# Reading a Nanobody Interface, One Replacement at a Time

## The starting design and how it sits

The target is a SWIM-type domain-containing protein from Acrocarpospora; SWIM domains typically bind zinc. The binder is a nanobody, numbered sequentially along its chain rather than by an antibody scheme. Structures and binding changes alike are model predictions; none has been measured in the lab.

Target sequence: MAARSLHELAESQLSATTPQARIRGRELEMAGAVQVLRFTPRMVVAEVDDSTTRVEMGVTDEYLWWYCSCVEGRTGAFCGHCVATALAIGRTPR

Starting nanobody: QVQLQESGGGLVQPGGSLTLSCAASGYSSSIPFFGWFRQAPGKENEGVAAIFTNTDYTTYADSVKGRFTISRDNAKDTVYLRMNSLKPEDTAIYYCASGNSLGLSPSQYRYWGQGTQVTVSS

Predicted starting complex, target first:
Amino acid sequence: MAARSLHELAESQLSATTPQARIRGRELEMAGAVQVLRFTPRMVVAEVDDSTTRVEMGVTDEYLWWYCSCVEGRTGAFCGHCVATALAIGRTPR
Amino acid sequence: QVQLQESGGGLVQPGGSLTLSCAASGYSSSIPFFGWFRQAPGKENEGVAAIFTNTDYTTYADSVKGRFTISRDNAKDTVYLRMNSLKPEDTAIYYCASGNSLGLSPSQYRYWGQGTQVTVSS
Repeated sequence: MAARSLHELAESQLSATTPQARIRGRELEMAGAVQVLRFTPRMVVAEVDDSTTRVEMGVTDEYLWWYCSCVEGRTGAFCGHCVATALAIGRTPR
Repeated sequence: QVQLQESGGGLVQPGGSLTLSCAASGYSSSIPFFGWFRQAPGKENEGVAAIFTNTDYTTYADSVKGRFTISRDNAKDTVYLRMNSLKPEDTAIYYCASGNSLGLSPSQYRYWGQGTQVTVSS
């Protein structure tokens, strides 16, 4: 049984994320604001062009973890920047 | 699976100092977040300090700011809680935890140690 990937876990986290963060994240992703700096099956580092925030996400054992340098992210929220990053690593370009 | 083991608890007089340690093992990748929590008799489990080990960003409960310091070793296998200017209200069982986001809420944490007792008494 293959372990779930970073992309799969990040996408499933979206259902537990606030509507406000989902809306903001989609806006940022659609605007091309996410620059992925490092991406592996287990970790992503990105910058989001919304006050130049840094997002890190990854998998430890079976669980997703996330960090964003913005005010909301520093409280542990899966914020709009985290959502944008999750969408960017999971989307096929249009 | 992640296993956490606290050490360093004990009896200390008001105004004294203690340093707690938490050793992590049983995982295949580094632990991104550590938290220290405490529970006094008859009280809820409360977050004390937390750290994101990738950037060393830290956060503290207002009740311990300026007195407690969370830190980690270079290998990110051990986290510490240095406690200075201890007060009787700091008496509690202290728990180390690992979680999936930065914060002081117990619901953010998946793996927990067994706890170490800190008693601050005259």

The modelled site combines a strand running through the target's Tyr63, Leu64, Trp65, Trp66 and Tyr67, neighboring strand residues Glu56 and Thr60, and a stretch from Arg74 to Gly76. The binder's CDR1 lays Pro32 and Phe33 against the tryptophans. In CDR2, Phe52 packs on Glu56, Trp65 and Tyr67, while Asn54 hydrogen-bonds to Glu56. CDR3 pairs backbone to backbone with the target at Asn100 and Leu102. This design is the first reference. Each candidate below is compared with the reference of the moment.

## Aspartate for Tyr57, phenylalanine for Gly103

Q: A candidate puts aspartate in place of Tyr57 in CDR2, which packs on the target's Arg74, and phenylalanine in place of Gly103 in CDR3, which only grazes Thr75. What happens to predicted affinity?

A: It decreases, and the reference stays. Asp57 forms a salt bridge with Arg74 and a hydrogen bond to Tyr67, and Phe103 packs on Thr75 and Gly76. However, Leu102 loses its backbone pairing with Gly76. Bulky Phe103 may disturb that stretch, though the two replacements are not separated.

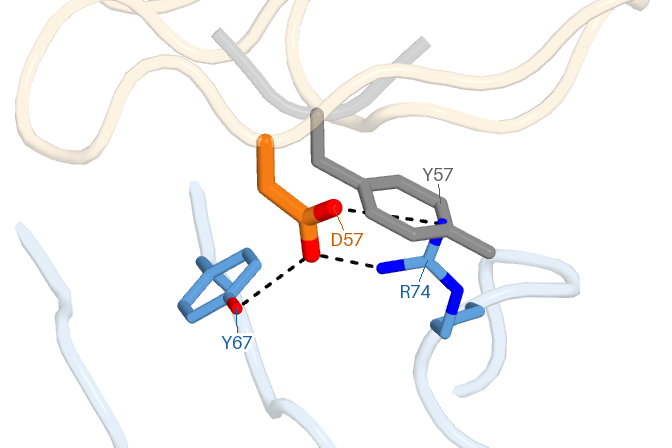
The binder's old Tyr57 side chain (gray) and its aspartate replacement (orange), with the target's Tyr67 and Arg74 in blue. Here and below, any dashes link polar atoms that lie close in one sampled model; a bond that most other predictions lack is treated as absent in the text.

## Phenylalanine for Leu102 and for Tyr111

Q: Two CDR3 residues become phenylalanine. Leu102 packs on Arg74 and pairs by backbone with Gly76; Tyr111 packs on Tyr63 and hydrogen-bonds to Asp61. Is the pair expected to help?

A: No, it is strongly disfavored by the calculation, and the reference is unchanged. Phe102 keeps the old contacts and adds Tyr67. Phe111 still packs on Tyr63 but has no hydroxyl, so the bond to Asp61 goes. That loss may matter, though the pair was tested only together.

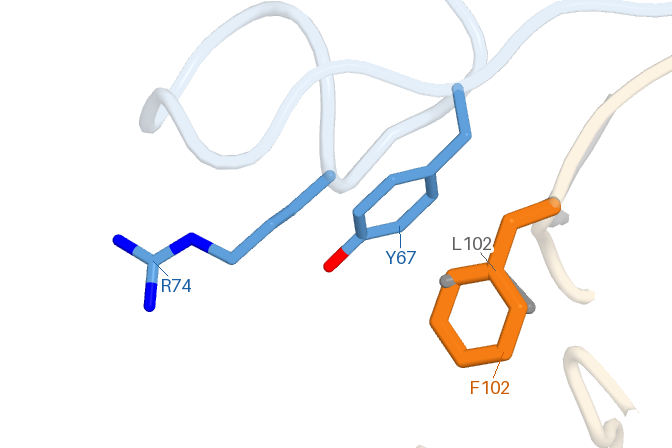
Phenylalanine in place of the binder's Leu102, shown with the target's Tyr67 and Arg74.

## Aspartate for Ser28

Q: Ser28 in CDR1 lies near the target's Asp61 with little real contact. What does aspartate do here?

A: Predicted affinity increases, and this candidate becomes the reference. Asp28 forms a salt bridge with the target's Arg42. Opposite charges attract, which probably outweighs the nearby negative charge of Asp61.

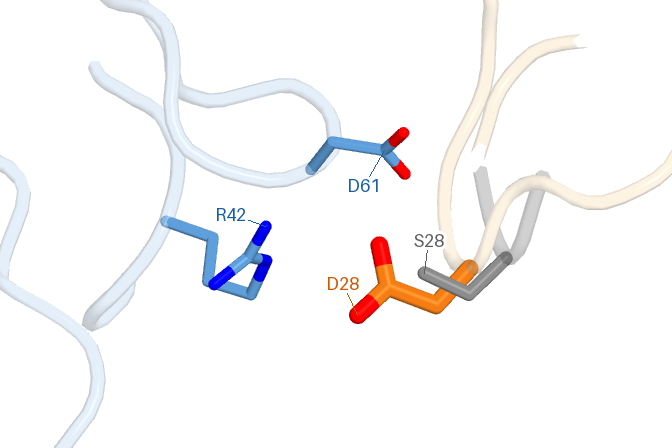
Aspartate in place of the binder's Ser28, shown with the target's Arg42 and Asp61.

## Isoleucine for Phe33, histidine for Thr59

Q: On the Asp28 reference, isoleucine replaces Phe33 in CDR1, which packs on Trp65, Trp66 and Tyr67. Histidine replaces Thr59 in CDR2, which has no lasting contact with the target. Better or worse?

A: The pair is favored by the calculation and is carried forward. Ile33 touches the two tryptophans only lightly, while His59 packs on Thr75. Leu102 trades its backbone pairing with Gly76 for packing on Tyr67 and Arg74. The new His59 contact may contribute, but the credit cannot be divided.

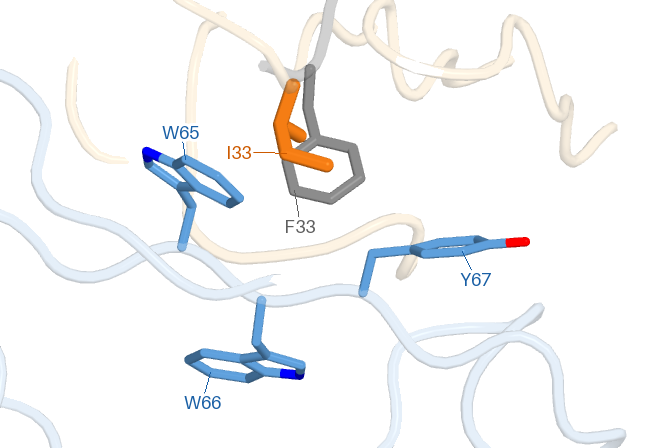
Isoleucine in place of the binder's Phe33, shown with the target's Trp65, Trp66 and Tyr67.

## Asparagine for Phe52

Q: Phe52 in CDR2 packs on Glu56, Trp65 and Tyr67. Can asparagine take its place?

A: Predicted affinity decreases sharply, and the reference stays. The model no longer places the binder with confidence, so there are no new contacts to interpret. Asparagine is small and polar, and probably cannot replace an aromatic ring against Trp65 and Tyr67.

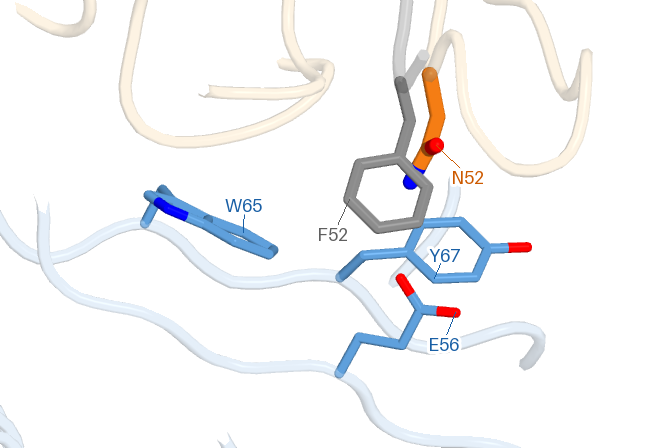
Asparagine in place of the binder's Phe52, shown with the target's Glu56, Trp65 and Tyr67.

## Threonine for Asp28, aspartate for Pro32, phenylalanine for Tyr111

Q: Three replacements arrive together. Asp28 holds a salt bridge with Arg42 and hydrogen bonds to Asp61, Pro32 packs on Trp65, and Tyr111 packs on Tyr63. How does the candidate fare?

A: It is expected to hurt badly, and the reference is kept. The predicted placement becomes unreliable, leaving no contacts to compare. Uncharged Thr28 cannot form the salt bridge, a plausible part of the loss, but the three effects cannot be told apart.

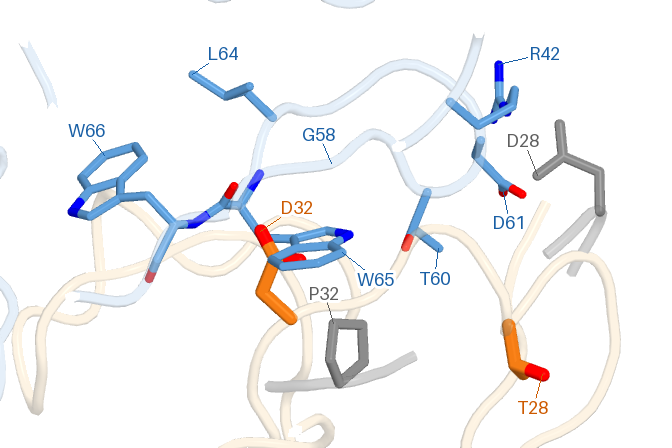
Aspartate in place of Pro32 and threonine in place of Asp28, laid onto the earlier design's pose, with the target's Arg42, Gly58, Thr60, Asp61, Leu64, Trp65 and Trp66.

## Serine for Asp28, tyrosine for Phe52, phenylalanine for Asn100

Q: Asp28 and Phe52 have the roles already described. Asn100 in CDR3 hydrogen-bonds to the backbone of Leu64, pairs by backbone with Trp66 and packs on it. What follows from changing all three?

A: The calculation disfavors the trio heavily, so the reference holds. Ser28 has no stable contact. Tyr52 keeps the packing and adds a hydrogen bond to Glu56. Phe100 packs on Tyr63 and Trp66 but cannot bond to Leu64 through its side chain. Lost polar contacts at 28 and 100 may explain the drop; this candidate alone cannot say which.

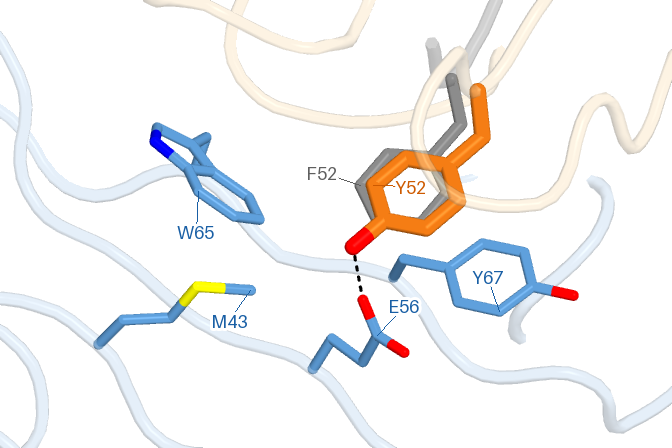
Tyrosine in place of the binder's Phe52, shown with the target's Met43, Glu56, Trp65 and Tyr67.

## Methionine for Ser101

Q: Ser101 in CDR3 packs on Trp66 and Gly76, and its side chain hydrogen-bonds to the backbone of Gly76. Does methionine suit this spot?

A: Predicted affinity decreases by a wide margin, and the reference remains. Met101 still packs on both residues, but its side chain cannot replace the serine's hydrogen bond. His59 and Leu102 also lose their packing on Thr75 and Arg74. Methionine's greater length may be part of the problem.

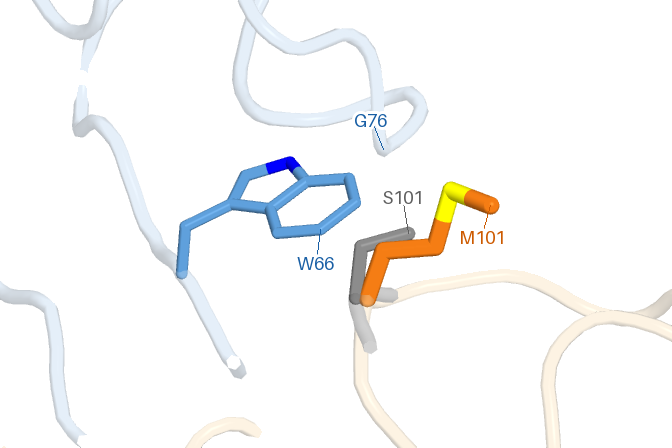
Methionine in place of the binder's Ser101, shown with the target's Trp66 and Gly76.

## Tyrosine for Phe52

Q: Tyrosine now replaces Phe52 by itself, where the ring packs on Glu56, Trp65 and Tyr67. Which way does the prediction move?

A: It hardly moves, and the reference stays. Tyr52 keeps the packing and gains a hydrogen bond to Glu56, while Ile31 gains contacts with Thr60, Tyr63 and Trp65. Against that, Asn54, Ser98 and Asn100 each lose a hydrogen bond, so gains and losses may cancel. This also suggests that tyrosine alone does not account for the earlier trio's large drop.

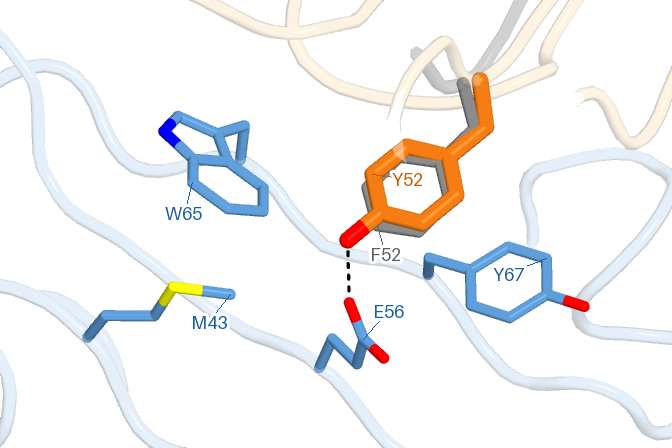
Tyrosine in place of the binder's Phe52 as a single replacement, shown with the target's Met43, Glu56, Trp65 and Tyr67.

## Aspartate for Phe52, glycine for Leu102, leucine for Tyr111

Q: Phe52 keeps its usual packing, Leu102 packs on Tyr67 and Arg74, and Tyr111 packs on Tyr63. Can all three be replaced at once?

A: This is expected to hurt severely, and the reference is retained. No dependable placement emerges. A charged aspartate is a poor stand-in for a ring against Trp65 and Tyr67, in line with the asparagine result, but the other two replacements may share the blame.

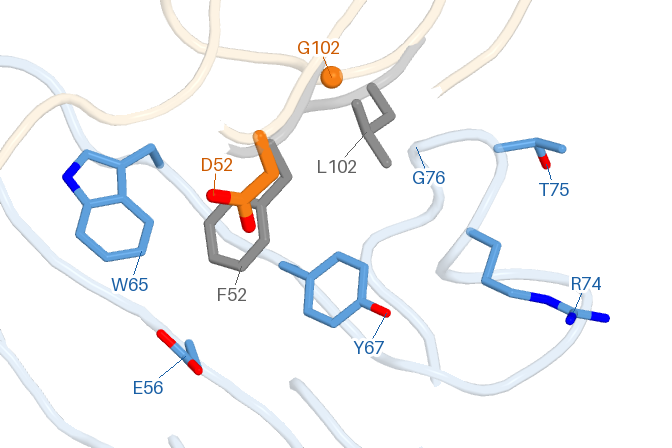
Glycine in place of Leu102 and aspartate in place of Phe52, laid onto the earlier design's pose, with the target's Glu56, Trp65, Tyr67, Arg74, Thr75 and Gly76.

## Serine for Asn54

Q: Asn54 in CDR2 hydrogen-bonds to the target's Glu56. What if serine replaces it?

A: Predicted affinity is essentially level, so the reference does not change. Ser54 also hydrogen-bonds to Glu56; a small polar side chain seems to be enough.

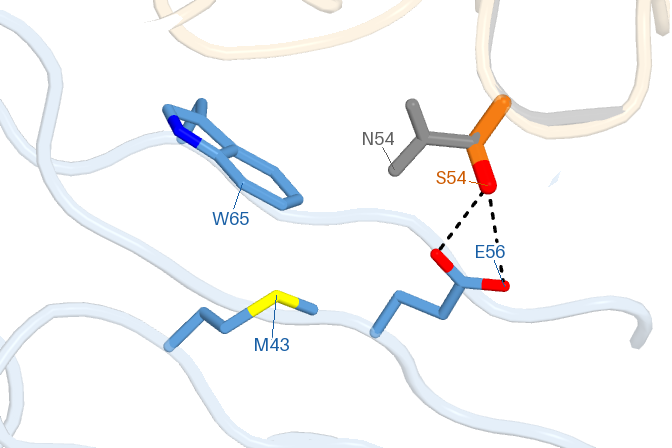
Serine in place of the binder's Asn54, shown with the target's Met43, Glu56 and Trp65.

## Aspartate for Asn54

Q: The same Asn54 now becomes aspartate, facing the negatively charged Glu56. Does the charge matter?

A: The calculation is again indifferent, and the reference stands. Asp54 loses the hydrogen bond and sits near a like charge, which should be unfavorable. Ile31 gains packing on Thr60, Tyr63 and Trp65, perhaps in compensation, although Ser30, Ser98 and Asn100 lose hydrogen bonds. The contacts do not fully explain the balance.

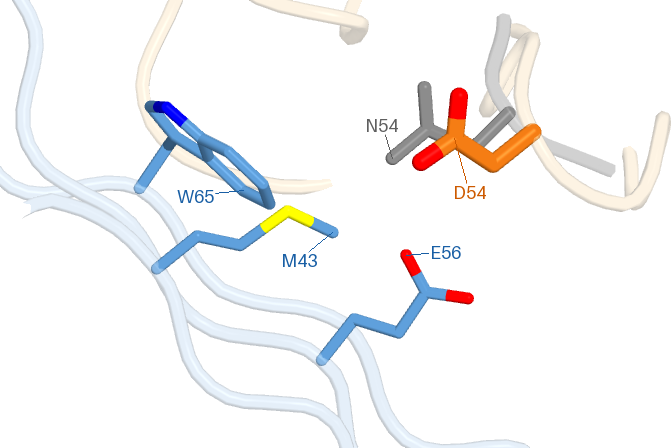
Aspartate in place of the binder's Asn54, shown with the target's Met43, Glu56 and Trp65.

## Leucine for Phe52

Q: Leucine is nonpolar like Phe52 but has no ring. Is that enough against Glu56, Trp65 and Tyr67?

A: Predicted affinity decreases, and the reference is kept. Leu52 still packs on Trp65 and Tyr67 but not on Glu56, and both Tyr57 and Leu102 lose their packing on Arg74. Greasiness without aromaticity appears insufficient here.

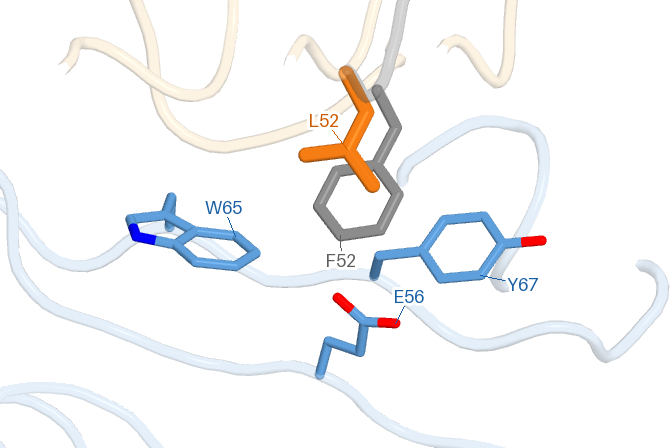
Leucine in place of the binder's Phe52, shown with the target's Glu56, Trp65 and Tyr67.

## Tryptophan for Gly99

Q: Gly99 in CDR3 passes close to Tyr63 and Trp65 with only slight contact. Would a large ring make better use of the space?

A: The calculation disfavors it strongly, and the reference holds. Trp99 packs on Tyr63, but Ser98 loses its hydrogen bond to that residue and Tyr111 its packing there. The bulky ring probably displaces neighbors that were already using Tyr63.

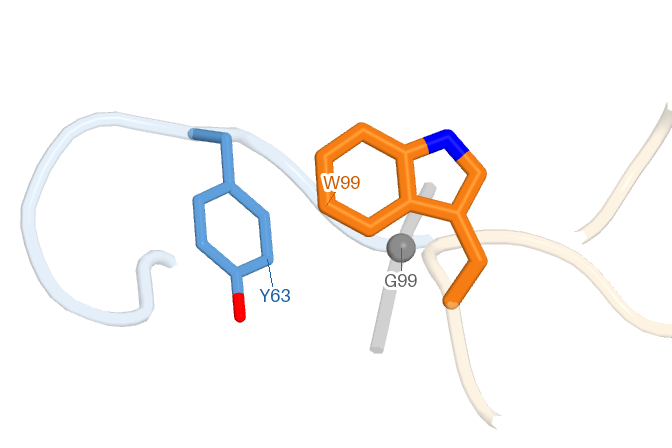
Tryptophan in place of the binder's Gly99, shown with the target's Tyr63.

## Tyrosine for Ser30, valine for Leu102, aspartate for Ser107

Q: Ser30 in CDR1 makes a backbone hydrogen bond to Thr60, Leu102 packs on Tyr67 and Arg74, and Ser107 in CDR3 has no stable contact. What does the trio do?

A: Predicted affinity increases, and all three are carried forward. Tyr30 keeps the backbone bond and packs on Trp65. Val102 makes only light contact from Gly73 to Gly76, and Asp107 still touches nothing steadily. Tyr57 and Gln108 gain hydrogen bonds to the backbones of Arg74 and Gly76. Aromatic packing by Tyr30 is a likely contributor, but not an isolated one.

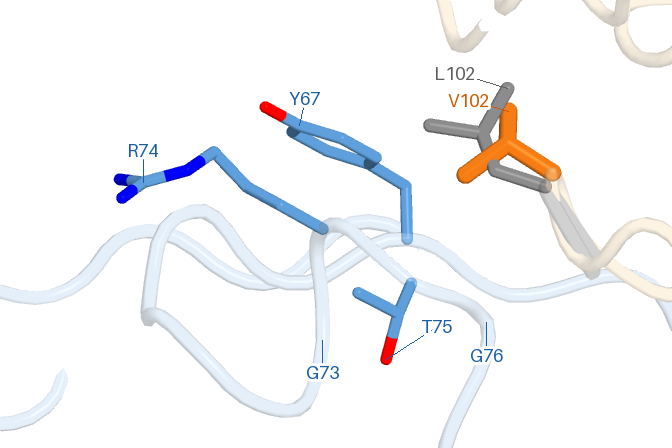
Valine in place of the binder's Leu102, shown with the target's Tyr67, Gly73, Arg74, Thr75 and Gly76.

## Arginine for Ser98, serine for Asn100

Q: In CDR3, Ser98 hydrogen-bonds to Tyr63, and Asn100 bonds to the backbone of Leu64 while pairing with and packing on Trp66. Is this double replacement favored?

A: It is disfavored, and the reference stays. Ser100 keeps those contacts and adds hydrogen bonds to Tyr63, but Arg98 barely meets Tyr63. Val2 and Asp28 also lose hydrogen bonds to Asp61. Arginine's size and charge may fit poorly, though the pair leaves this unproven.

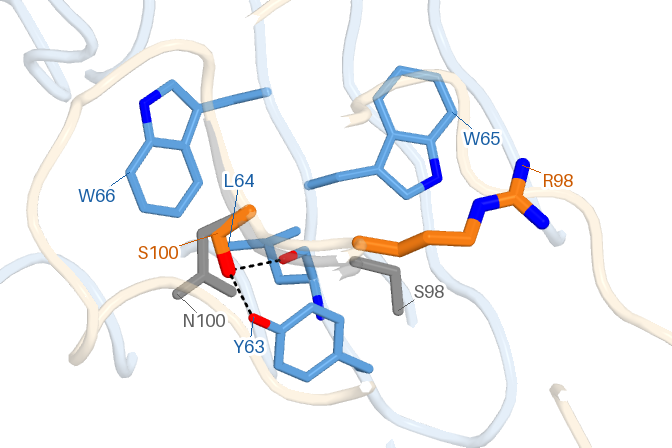
Serine in place of Asn100 and arginine in place of Ser98, shown with the target's Tyr63, Leu64, Trp65 and Trp66.

## Tryptophan for Arg110

Q: Arg110 in CDR3 packs on Tyr63. How does tryptophan compare?

A: Predicted affinity is practically unchanged, and the reference is kept. Trp110 packs on Tyr63 as well. Tyr111 gains a hydrogen bond to Asp61 while Gln108 loses its bond to Gly76, a trade that may roughly balance.

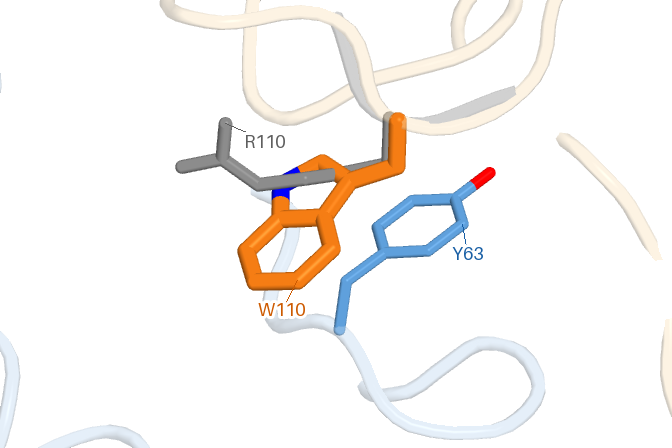
Tryptophan in place of the binder's Arg110, shown with the target's Tyr63.

## Tryptophan for Ile33

Q: Ile33 in CDR1 lightly touches Trp65 and Trp66. Does tryptophan improve on it?

A: It is expected to hurt considerably, and the reference remains. Trp33 hydrogen-bonds to the backbone of Trp66 and packs on Tyr67, yet Asp28 loses its hydrogen bonds to Asp61 and Tyr57 its bond to Arg74. The large ring may be too big for a spot where isoleucine fits.

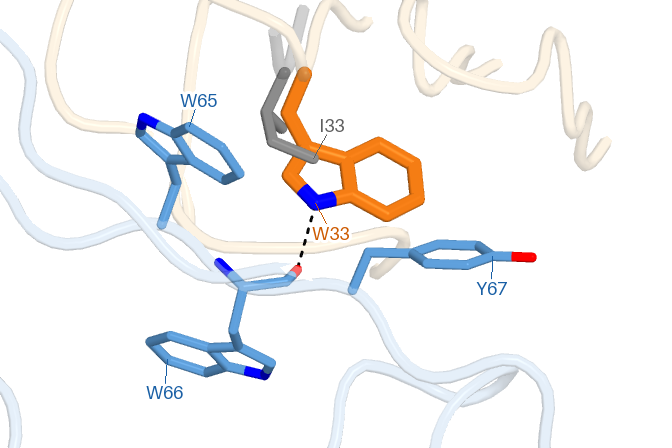
Tryptophan in place of the binder's Ile33, shown with the target's Trp65, Trp66 and Tyr67.

## The best design

The overall best is the reference carrying Asp28, Tyr30, Ile33, His59, Val102 and Asp107. Its predicted affinity is far above that of the starting design, and its modelled interface is confident.

Final nanobody: QVQLQESGGGLVQPGGSLTLSCAASGYDSYIPIFGWFRQAPGKENEGVAAIFTNTDYTHYADSVKGRFTISRDNAKDTVYLRMNSLKPEDTAIYYCASGNSVGLSPDQYRYWGQGTQVTVSS

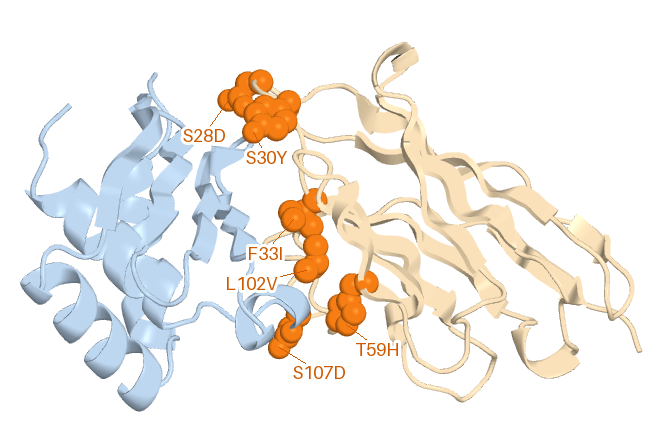
The whole final complex, with the target pale blue, the binder pale orange, and the side chains that differ from the start as orange spheres.

## What this target wants from a binder

The predictions favor an aromatic side chain at position 52, against the target's Trp65 and Tyr67. Phenylalanine and tyrosine score alike, leucine is weaker, and asparagine fails; aspartate also failed, but in company.

At position 28, they favor a negative charge that can reach Arg42. This is the clearest single gain. Serine and threonine there appeared only in losing combinations, so their own cost is uncertain.

In CDR3, the predictions favor a small hydrogen-bonding serine at 101 and a bare glycine at 99; methionine and tryptophan, respectively, are costly. Asn100 and Ser98 make useful-looking polar contacts, but their replacements were never tested alone. The same caution applies to keeping Tyr111 against Tyr63.

Position 33 favors isoleucine over tryptophan, while its advantage over phenylalanine is entangled with His59. Tyr30 against Trp65 and Val102 look compatible with strong predicted binding, but share their credit. Positions 54 and 110 are tolerant: asparagine, serine or aspartate at the first, and arginine or tryptophan at the second.

Above all, avoid judging a replacement by its new contacts alone. Several bulky side chains gain packing here while their neighbors lose hydrogen bonds, and predicted affinity falls.